# Shaping a nanobody against dpnD

A helical glutamate, ringed by other acidic side chains and small hydrophobic patches, marks this binding site on Protein dpnD from Arcobacteraceae. The binder is a 125-residue nanobody, and both chains are numbered sequentially, without antibody-specific numbering. All structures and effects on binding described here come from computation, not experiment.

Target sequence: MYNQAELSILYELQEVNVKEADIEYILNRVKNRLSEKNVDIELEKIGYPKIFTSDYESQEEYDSLDFE

Starting nanobody: QVQLQESGGGTVQPGGSLKLSCSAAPEKYVFIKKMGWFRQAPGQEREFVAGISIIDGGTYYADSVKGRFTISRDNAMNAVYLQMNSVKAEDTAVYYCAAAVRYRDDGLRVKDLYWGQGTQVTVSS

In silico complex, binder last:
Amino acid sequence: MYNQAELSILYELQEVNVKEADIEYILNRVKNRLSEKNVDIELEKIGYPKIFTSDYESQEEYDSLDFE
Amino acid sequence: QVQLQESGGGTVQPGGSLKLSCSAAPEKYVFIKKMGWFRQAPGQEREFVAGISIIDGGTYYADSVKGRFTISRDNAMNAVYLQMNSVKAEDTAVYYCAAAVRYRDDGLRVKDLYWGQGTQVTVSS
Repeated sequence: MYNQAELSILYELQEVNVKEADIEYILNRVKNRLSEKNVDIELEKIGYPKIFTSDYESQEEYDSLDFE
Repeated sequence: QVQLQESGGGTVQPGGSLKLSCSAAPEKYVFIKKMGWFRQAPGQEREFVAGISIIDGGTYYADSVKGRFTISRDNAMNAVYLQMNSVKAEDTAVYYCAAAVRYRDDGLRVKDLYWGQGTQVTVSS
């Protein structure tokens, strides 16, 4: 059903106690356009705080690969 | 922790092609966000080569490899590939797989970066 990227998001949302029905709703809303930004947009629409902003707001293309 | 295993290194002629692979085995609740490749030639600093978001599929390349190298991911597995085409002598280096991860430590979402052991690529002229 879910690919590895979707499972990763699903598990991270479970870890921060997003309700299971809301996780299913969000993953359906972002079907075929999965990104951490799009997930945060859907989270905010239904009353959850954004949780992925540090993953996509960097201006340099490889900052996350240079976390030394 | 994440275990990273590179493969596919070897010797290739200038103008030839080679494909590198990297598989990741993350621990439970360690979430891989990006994977990529760095390289280091003797006497040189380690330099970024290519990266890919595991989540959205966006790709990133160093200027020196754009148009020649292609990074891709396997949607069914935690694996990425570096297709190296039109290789040059300057591409000779040890290539390291890297994974940028997130996990929670005492409620705080933290960043970390994991490295493979490296695989040698030699372009012989």

That glutamate is the target's E12, and in the starting model it forms salt bridges with the binder's K33 and R109. The binder's R102 and R109 pair with target D55, while binder I55 rests against target I9, L34, S35 and E36. Each mutant is made from the best design so far, called the incumbent, and compared with it.

## 1. Y60K+A100N

Is it true that Y60K+A100N would leave predicted binding unaffected?

No, binding is predicted to rise, and this mutant becomes the incumbent. Neither Y60 in CDR2 nor A100 in CDR3 has a steady target contact. The new K60 lies against target Y62, and N100 grazes target D66 and F67. Elsewhere, binder I55 picks up target A5, binder F31 loses target E15, and binder D56 comes near the like-charged target E36. The added contacts may explain the gain, but neither mutation can be credited alone.

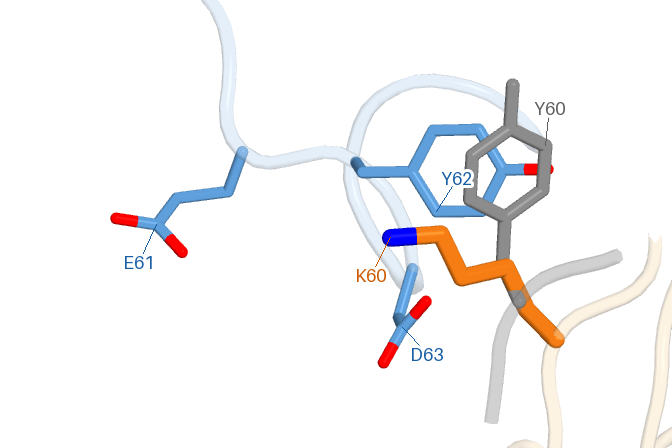
Y60K is shown with target E61, Y62 and D63, with the old side chain gray, the new one orange and target residues blue. Only one of the repeated predictions is pictured each time, with dashes for its possible hydrogen bonds; a bond that most other predictions lack is treated as absent in the text.

## 2. N100Y+R109K

Could you assess whether N100Y+R109K makes a better or a worse binder?

A far worse one, by prediction, so the incumbent stays. In the incumbent's CDR3, N100 only brushes the target, whereas R109 forms salt bridges with target E12 and D55 and a hydrogen bond to target S54. The mutant cannot be placed reliably on the target. Lysine keeps the charge but may miss the reach of arginine's broad guanidinium group, although the bulky Y100 could also be responsible.

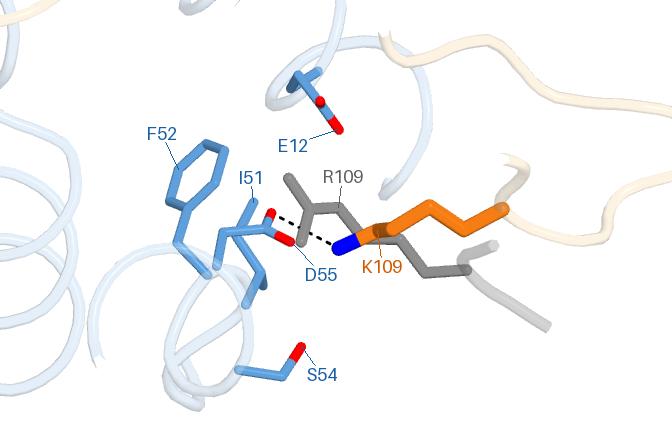
R109K is shown with target E12, I51, F52, S54 and D55.

## 3. F31K+D56Y

Relative to the incumbent, is F31K+D56Y modelled as a tighter or a looser binder?

Looser in the model, and both mutations are dropped. In CDR1, K31 keeps the phenylalanine's contact with target Y11 and E12 and adds salt bridges to E12 and E15. In CDR2, Y56 leaves target S35 and the repulsive E36 for target Q59 and Y62. This sounds attractive, but the nanobody shifts. Binder K33 trades target E12 for S8 and E57, and binder I55 loses target I9 and L34. The new contacts apparently fail to repay those losses.

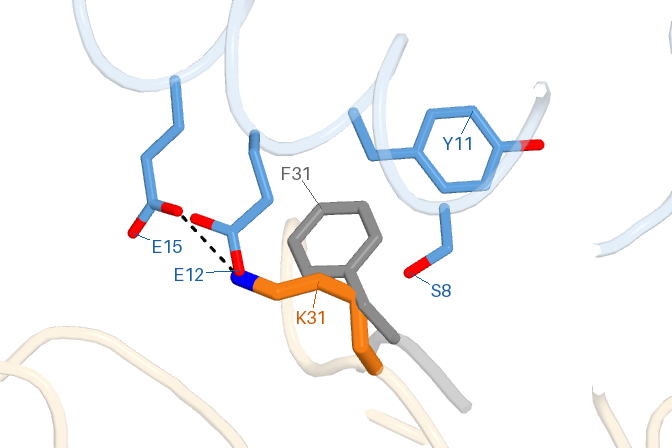
F31K is shown with target S8, Y11, E12 and E15.

## 4. R102K

Is the R102K mutant expected to bind the target more tightly than the incumbent?

No, predicted binding is much weaker, and the arginine stays. R102 in CDR3 forms a salt bridge with target D55, and K102 keeps it while also reaching target E12. The contacts therefore do not explain the drop. Arginine's flat shape and wider hydrogen bonding may matter here beyond its charge.

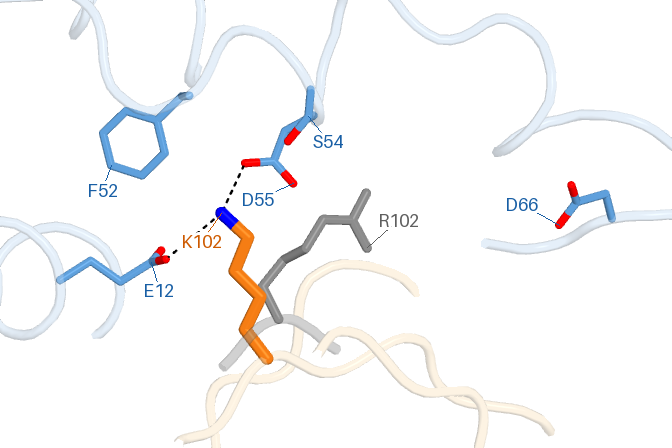
R102K is shown with target E12, F52, S54, D55 and D66.

## 5. K33M+K34R

If K33M+K34R were made, would predicted binding suffer?

Yes, it would suffer badly, so both lysines remain. In the incumbent's CDR1, K33 pairs with target E12, while K34 pairs with target D66 and lies against F67. The mutant has no dependable modelled position. Methionine removes a positive charge from an acidic site, a plausible cause, but its effect cannot be separated from that of the larger R34.

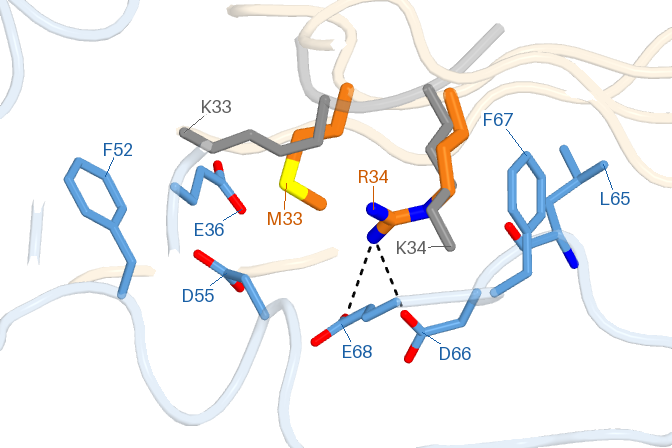
K33M and K34R are shown with target E36, F52, D55, L65, D66, F67 and E68.

## 6. R104Y

Is it true that R104Y would make no difference to computed binding?

No, computed binding improves, and this mutant is the new incumbent. R104 in CDR3 rests on target E15 without forming a salt bridge. Y104 lies across target E12, E15 and V16 and hydrogen-bonds to E12, although binder K34 loses its contact with target F67. A ring that covers the helix surface and offers a hydroxyl seems to suit this spot better than an unpaired charge.

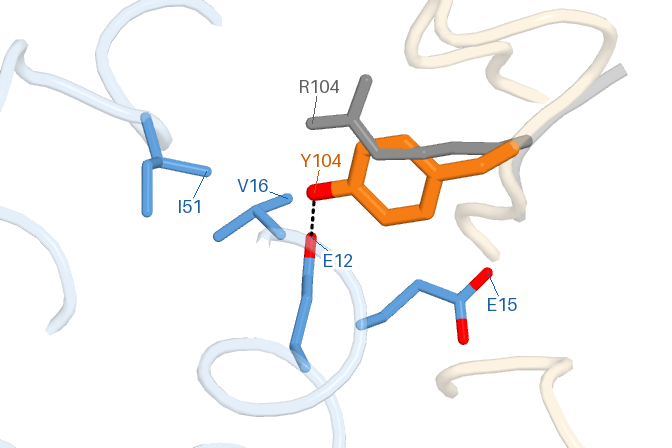
R104Y is shown with target E12, E15, V16 and I51.

## 7. K111T

Would you judge that K111T makes a better or a worse binder?

A much worse one in the prediction, and it is set aside. Neither lysine nor threonine at this CDR3 position contacts the target steadily. However, binder R109 loses its salt bridge to target E12, and binder R102 takes up that partner. The mutation may act indirectly, through the loop's shape or the loss of positive charge near an acidic target.

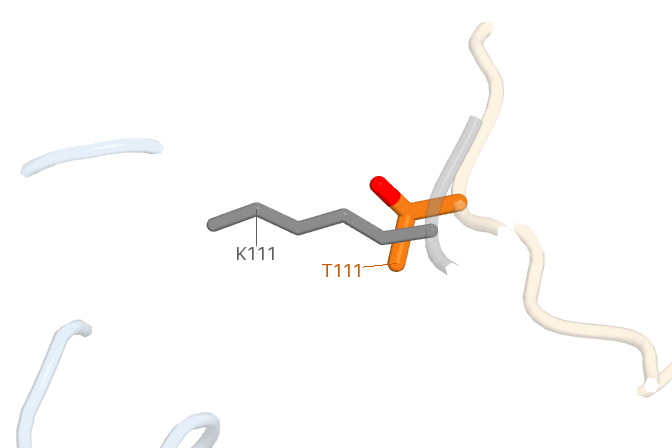
K111T is shown with no target residue close enough to be drawn.

## 8. N100D+K111T

Against the incumbent, is N100D+K111T predicted to be tighter or looser?

Neither, as predicted affinity is about the same, and the incumbent is kept. Binder N100 now rests on target S64 and hydrogen-bonds to its backbone, whereas D100 only skims target L65. T111 again has no steady contact, but this time R109 keeps target E12. Since K111T alone fares so poorly, N100D appears to offset it, though the aspartate's own contact does not show how.

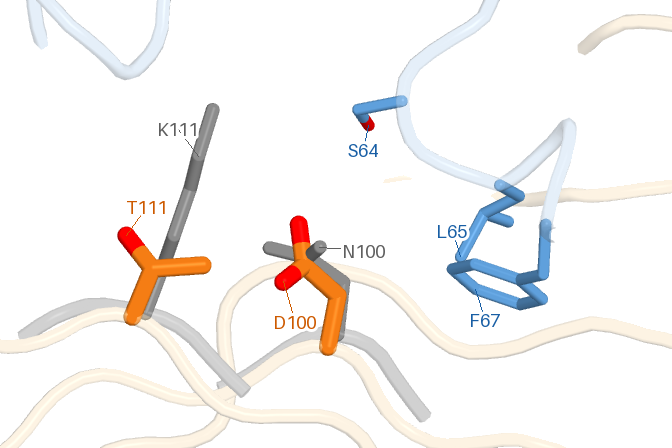
N100D and K111T are shown with target S64, L65 and F67.

## 9. K111T+D112E

Does the K111T+D112E mutant bind more tightly than the incumbent in the model?

No, modelled binding is weaker, and the pair is not kept. Neither CDR3 position holds the target before or after, yet the nanobody moves. Binder R109 gives up target E12, S54 and D55 for a hydrogen bond to the backbone of target I51. Binder R102 gains target E12, and binder N100 settles on target L65. The displacement of R109 is a likely cost.

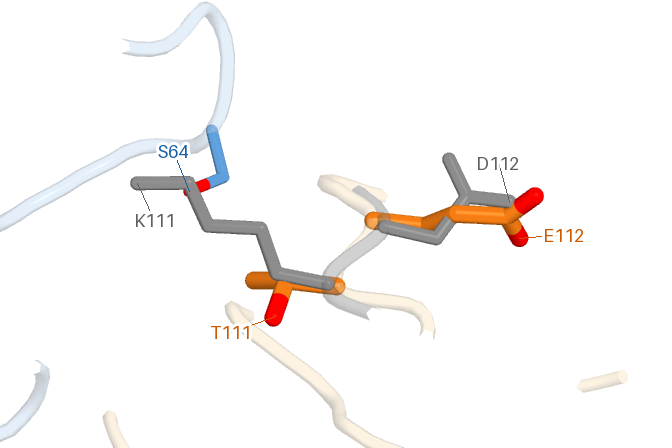
K111T and D112E are shown with target S64.

## 10. S53N+K111T

If S53N+K111T were introduced, would computed binding suffer?

Yes, computed binding falls, leaving the incumbent in place. Position 53 in CDR2, like 111, has no steady target contact with either side chain. Binder R102 gains salt bridges to target E12 and E36, and binder D56 escapes its clash of charges with E36. Even so, binder R109 again loses E12, which suggests that it matters which arginine holds this glutamate.

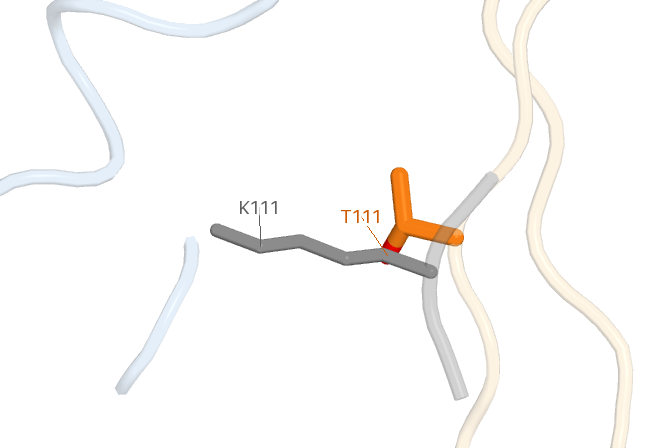
K111T is shown without target residues, as none lies close enough.

## 11. L113S

Is it true that L113S would leave predicted binding unaffected?

Yes, the prediction is essentially unchanged, and the incumbent keeps its leucine. L113 in CDR3 leans on target F67, whereas the small, polar serine only grazes F67 and E68. This hydrophobic contact near the end of the target chain appears to contribute little.

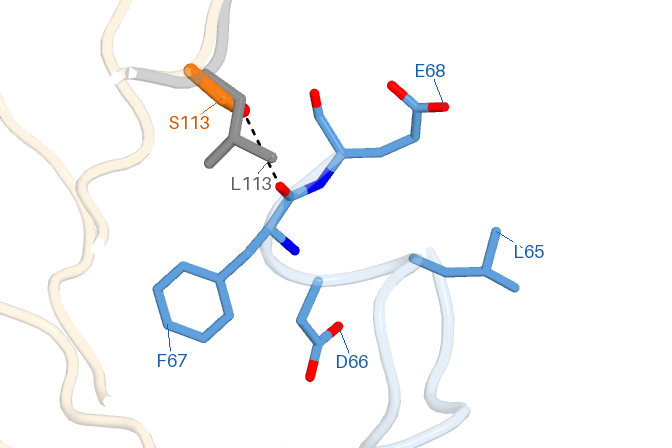
L113S is shown with target L65, D66, F67 and E68.

## 12. I54L+N100D

Could you assess whether I54L+N100D gives a better or a worse binder?

A better one, by prediction, and it takes over as the incumbent. In CDR2, L54 just brushes target A5, as I54 does. D100 again exchanges the asparagine's hold on target S64 for a faint touch on L65. These contacts do not explain the gain. The earlier offsetting of K111T hints that D100 helps, but neither mutation is tested alone.

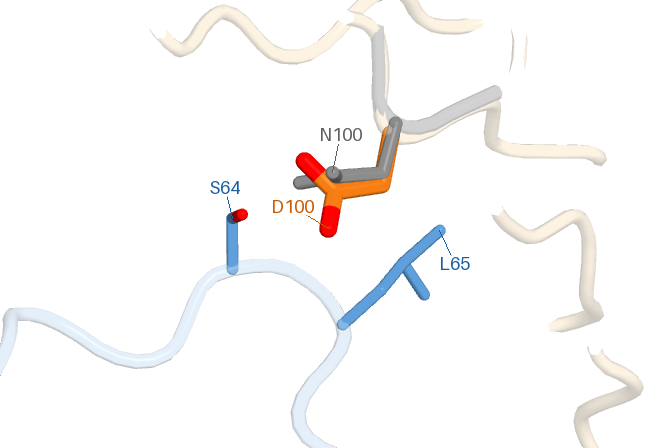
N100D is shown with target S64 and L65.

## 13. I55L

Relative to the incumbent, is I55L computed to be tighter or looser?

Far looser in the computation, so isoleucine stays. Either side chain at this CDR2 position sits against target I9, L34, S35 and E36. With leucine, however, binder K33 stops resting on target E36 and binder D56 leaves target S35 and E36, while binder Y29 gains target E15. Isoleucine branches closer to the backbone, which may seat the surrounding loops better, though these modest changes hardly account for so large a drop.

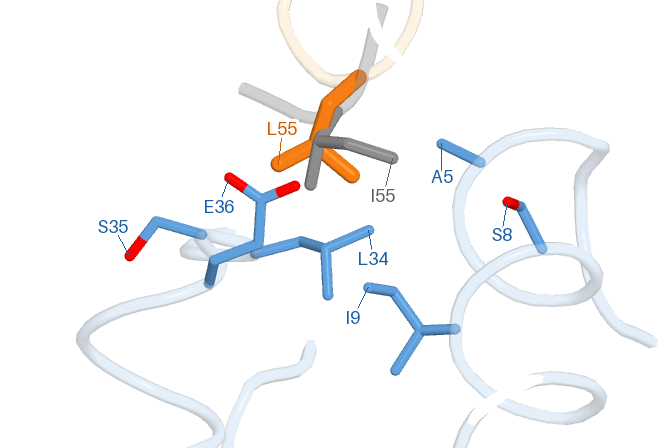
I55L is shown with target A5, S8, I9, L34, S35 and E36.

## 14. Y104R+R109K

Is the Y104R+R109K mutant predicted to bind more tightly than the incumbent?

No, predicted binding is far weaker, and both mutations are discarded. No trustworthy arrangement of the complex emerges. The pair removes Y104 from target E12, E15 and V16 and replaces R109, which bridges target E12 and D55 and now rests on F52. Earlier designs dock with R104, and both mutants carrying K109 fail to dock convincingly, so suspicion falls mainly on the lysine.

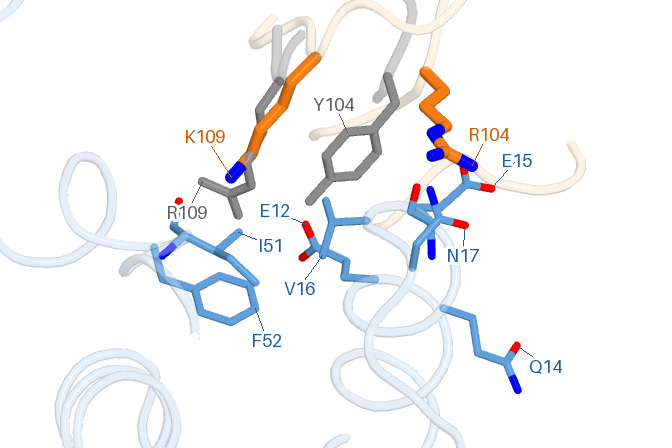
Y104R and R109K, laid onto the earlier design's pose, are shown with target E12, E15, V16, I51 and F52.

## 15. I55K

If I55K were made, would modelled binding suffer?

Yes, modelled binding suffers severely, and the mutation is rejected. Binder I55 nestles against target I9, L34, S35 and E36, while the lysine mutant finds no convincing placement. Although E36 offers an opposite charge, the nonpolar I9 and L34 probably make this a poor home for a long, charged side chain.

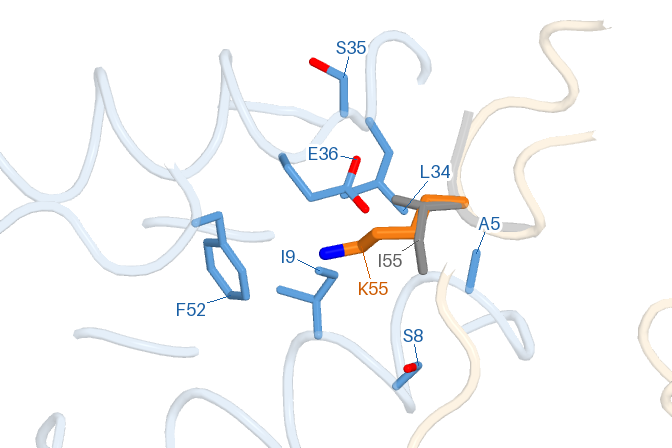
I55K, laid onto the earlier design's pose, is shown with target A5, S8, I9, L34, S35, E36 and F52.

## 16. R109V

Is it true that R109V would leave expected binding untouched?

No, expected binding drops sharply, and the incumbent stands. The mutant's position on the target becomes uncertain. Valine is short and uncharged, so it cannot link target E12 and D55 and may not reach F52. This single mutation supports the inference that binder R109 anchors the interface.

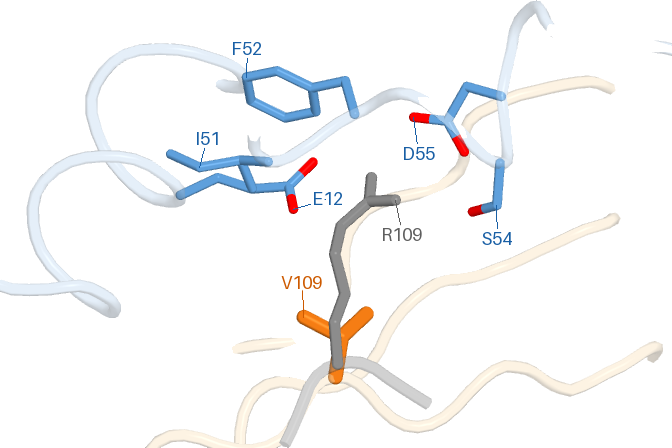
R109V, laid onto the earlier design's pose, is shown with target E12, I51, F52, S54 and D55.

## The best design

The best design overall comes from mutant 12 and carries I54L+Y60K+A100D+R104Y relative to the start. Its predicted binding is far better than the starting nanobody's, and its interface is modelled with confidence.

Final nanobody: QVQLQESGGGTVQPGGSLKLSCSAAPEKYVFIKKMGWFRQAPGQEREFVAGISLIDGGTKYADSVKGRFTISRDNAMNAVYLQMNSVKAEDTAVYYCAADVRYYDDGLRVKDLYWGQGTQVTVSS

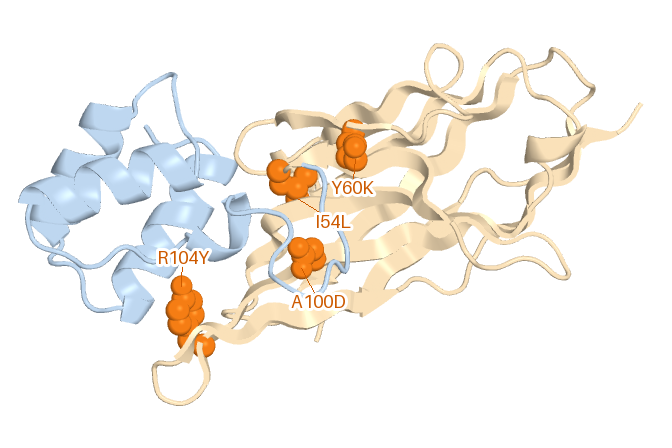
The whole final complex is shown with the target pale blue, the binder pale orange and the side chains that differ from the start as orange spheres.

## What does this target want from a binder?

The predictions favor precisely placed positive charges around target E12, E36 and D55. On the binder, that means arginine at 109 to span E12 and D55, arginine at 102 for D55, and probably lysine at 33, which reaches all these acids in the final model.

They also favor well-fitted uncharged surfaces: isoleucine at binder 55 against target I9 and L34, and tyrosine at binder 104 across target E12, E15 and V16. Binder F31 covers the same helix, and L54, K60 and D100 accompany predicted gains, but none is tested alone. Binder 113 tolerates serine.

The predictions argue against swapping arginine for lysine at 102 or 109, shortening 109, or replacing I55, even with leucine. Binder K111 is best kept despite having no steady contact, and extra salt bridges are not favored when they come with R109 or I55 losing its partners.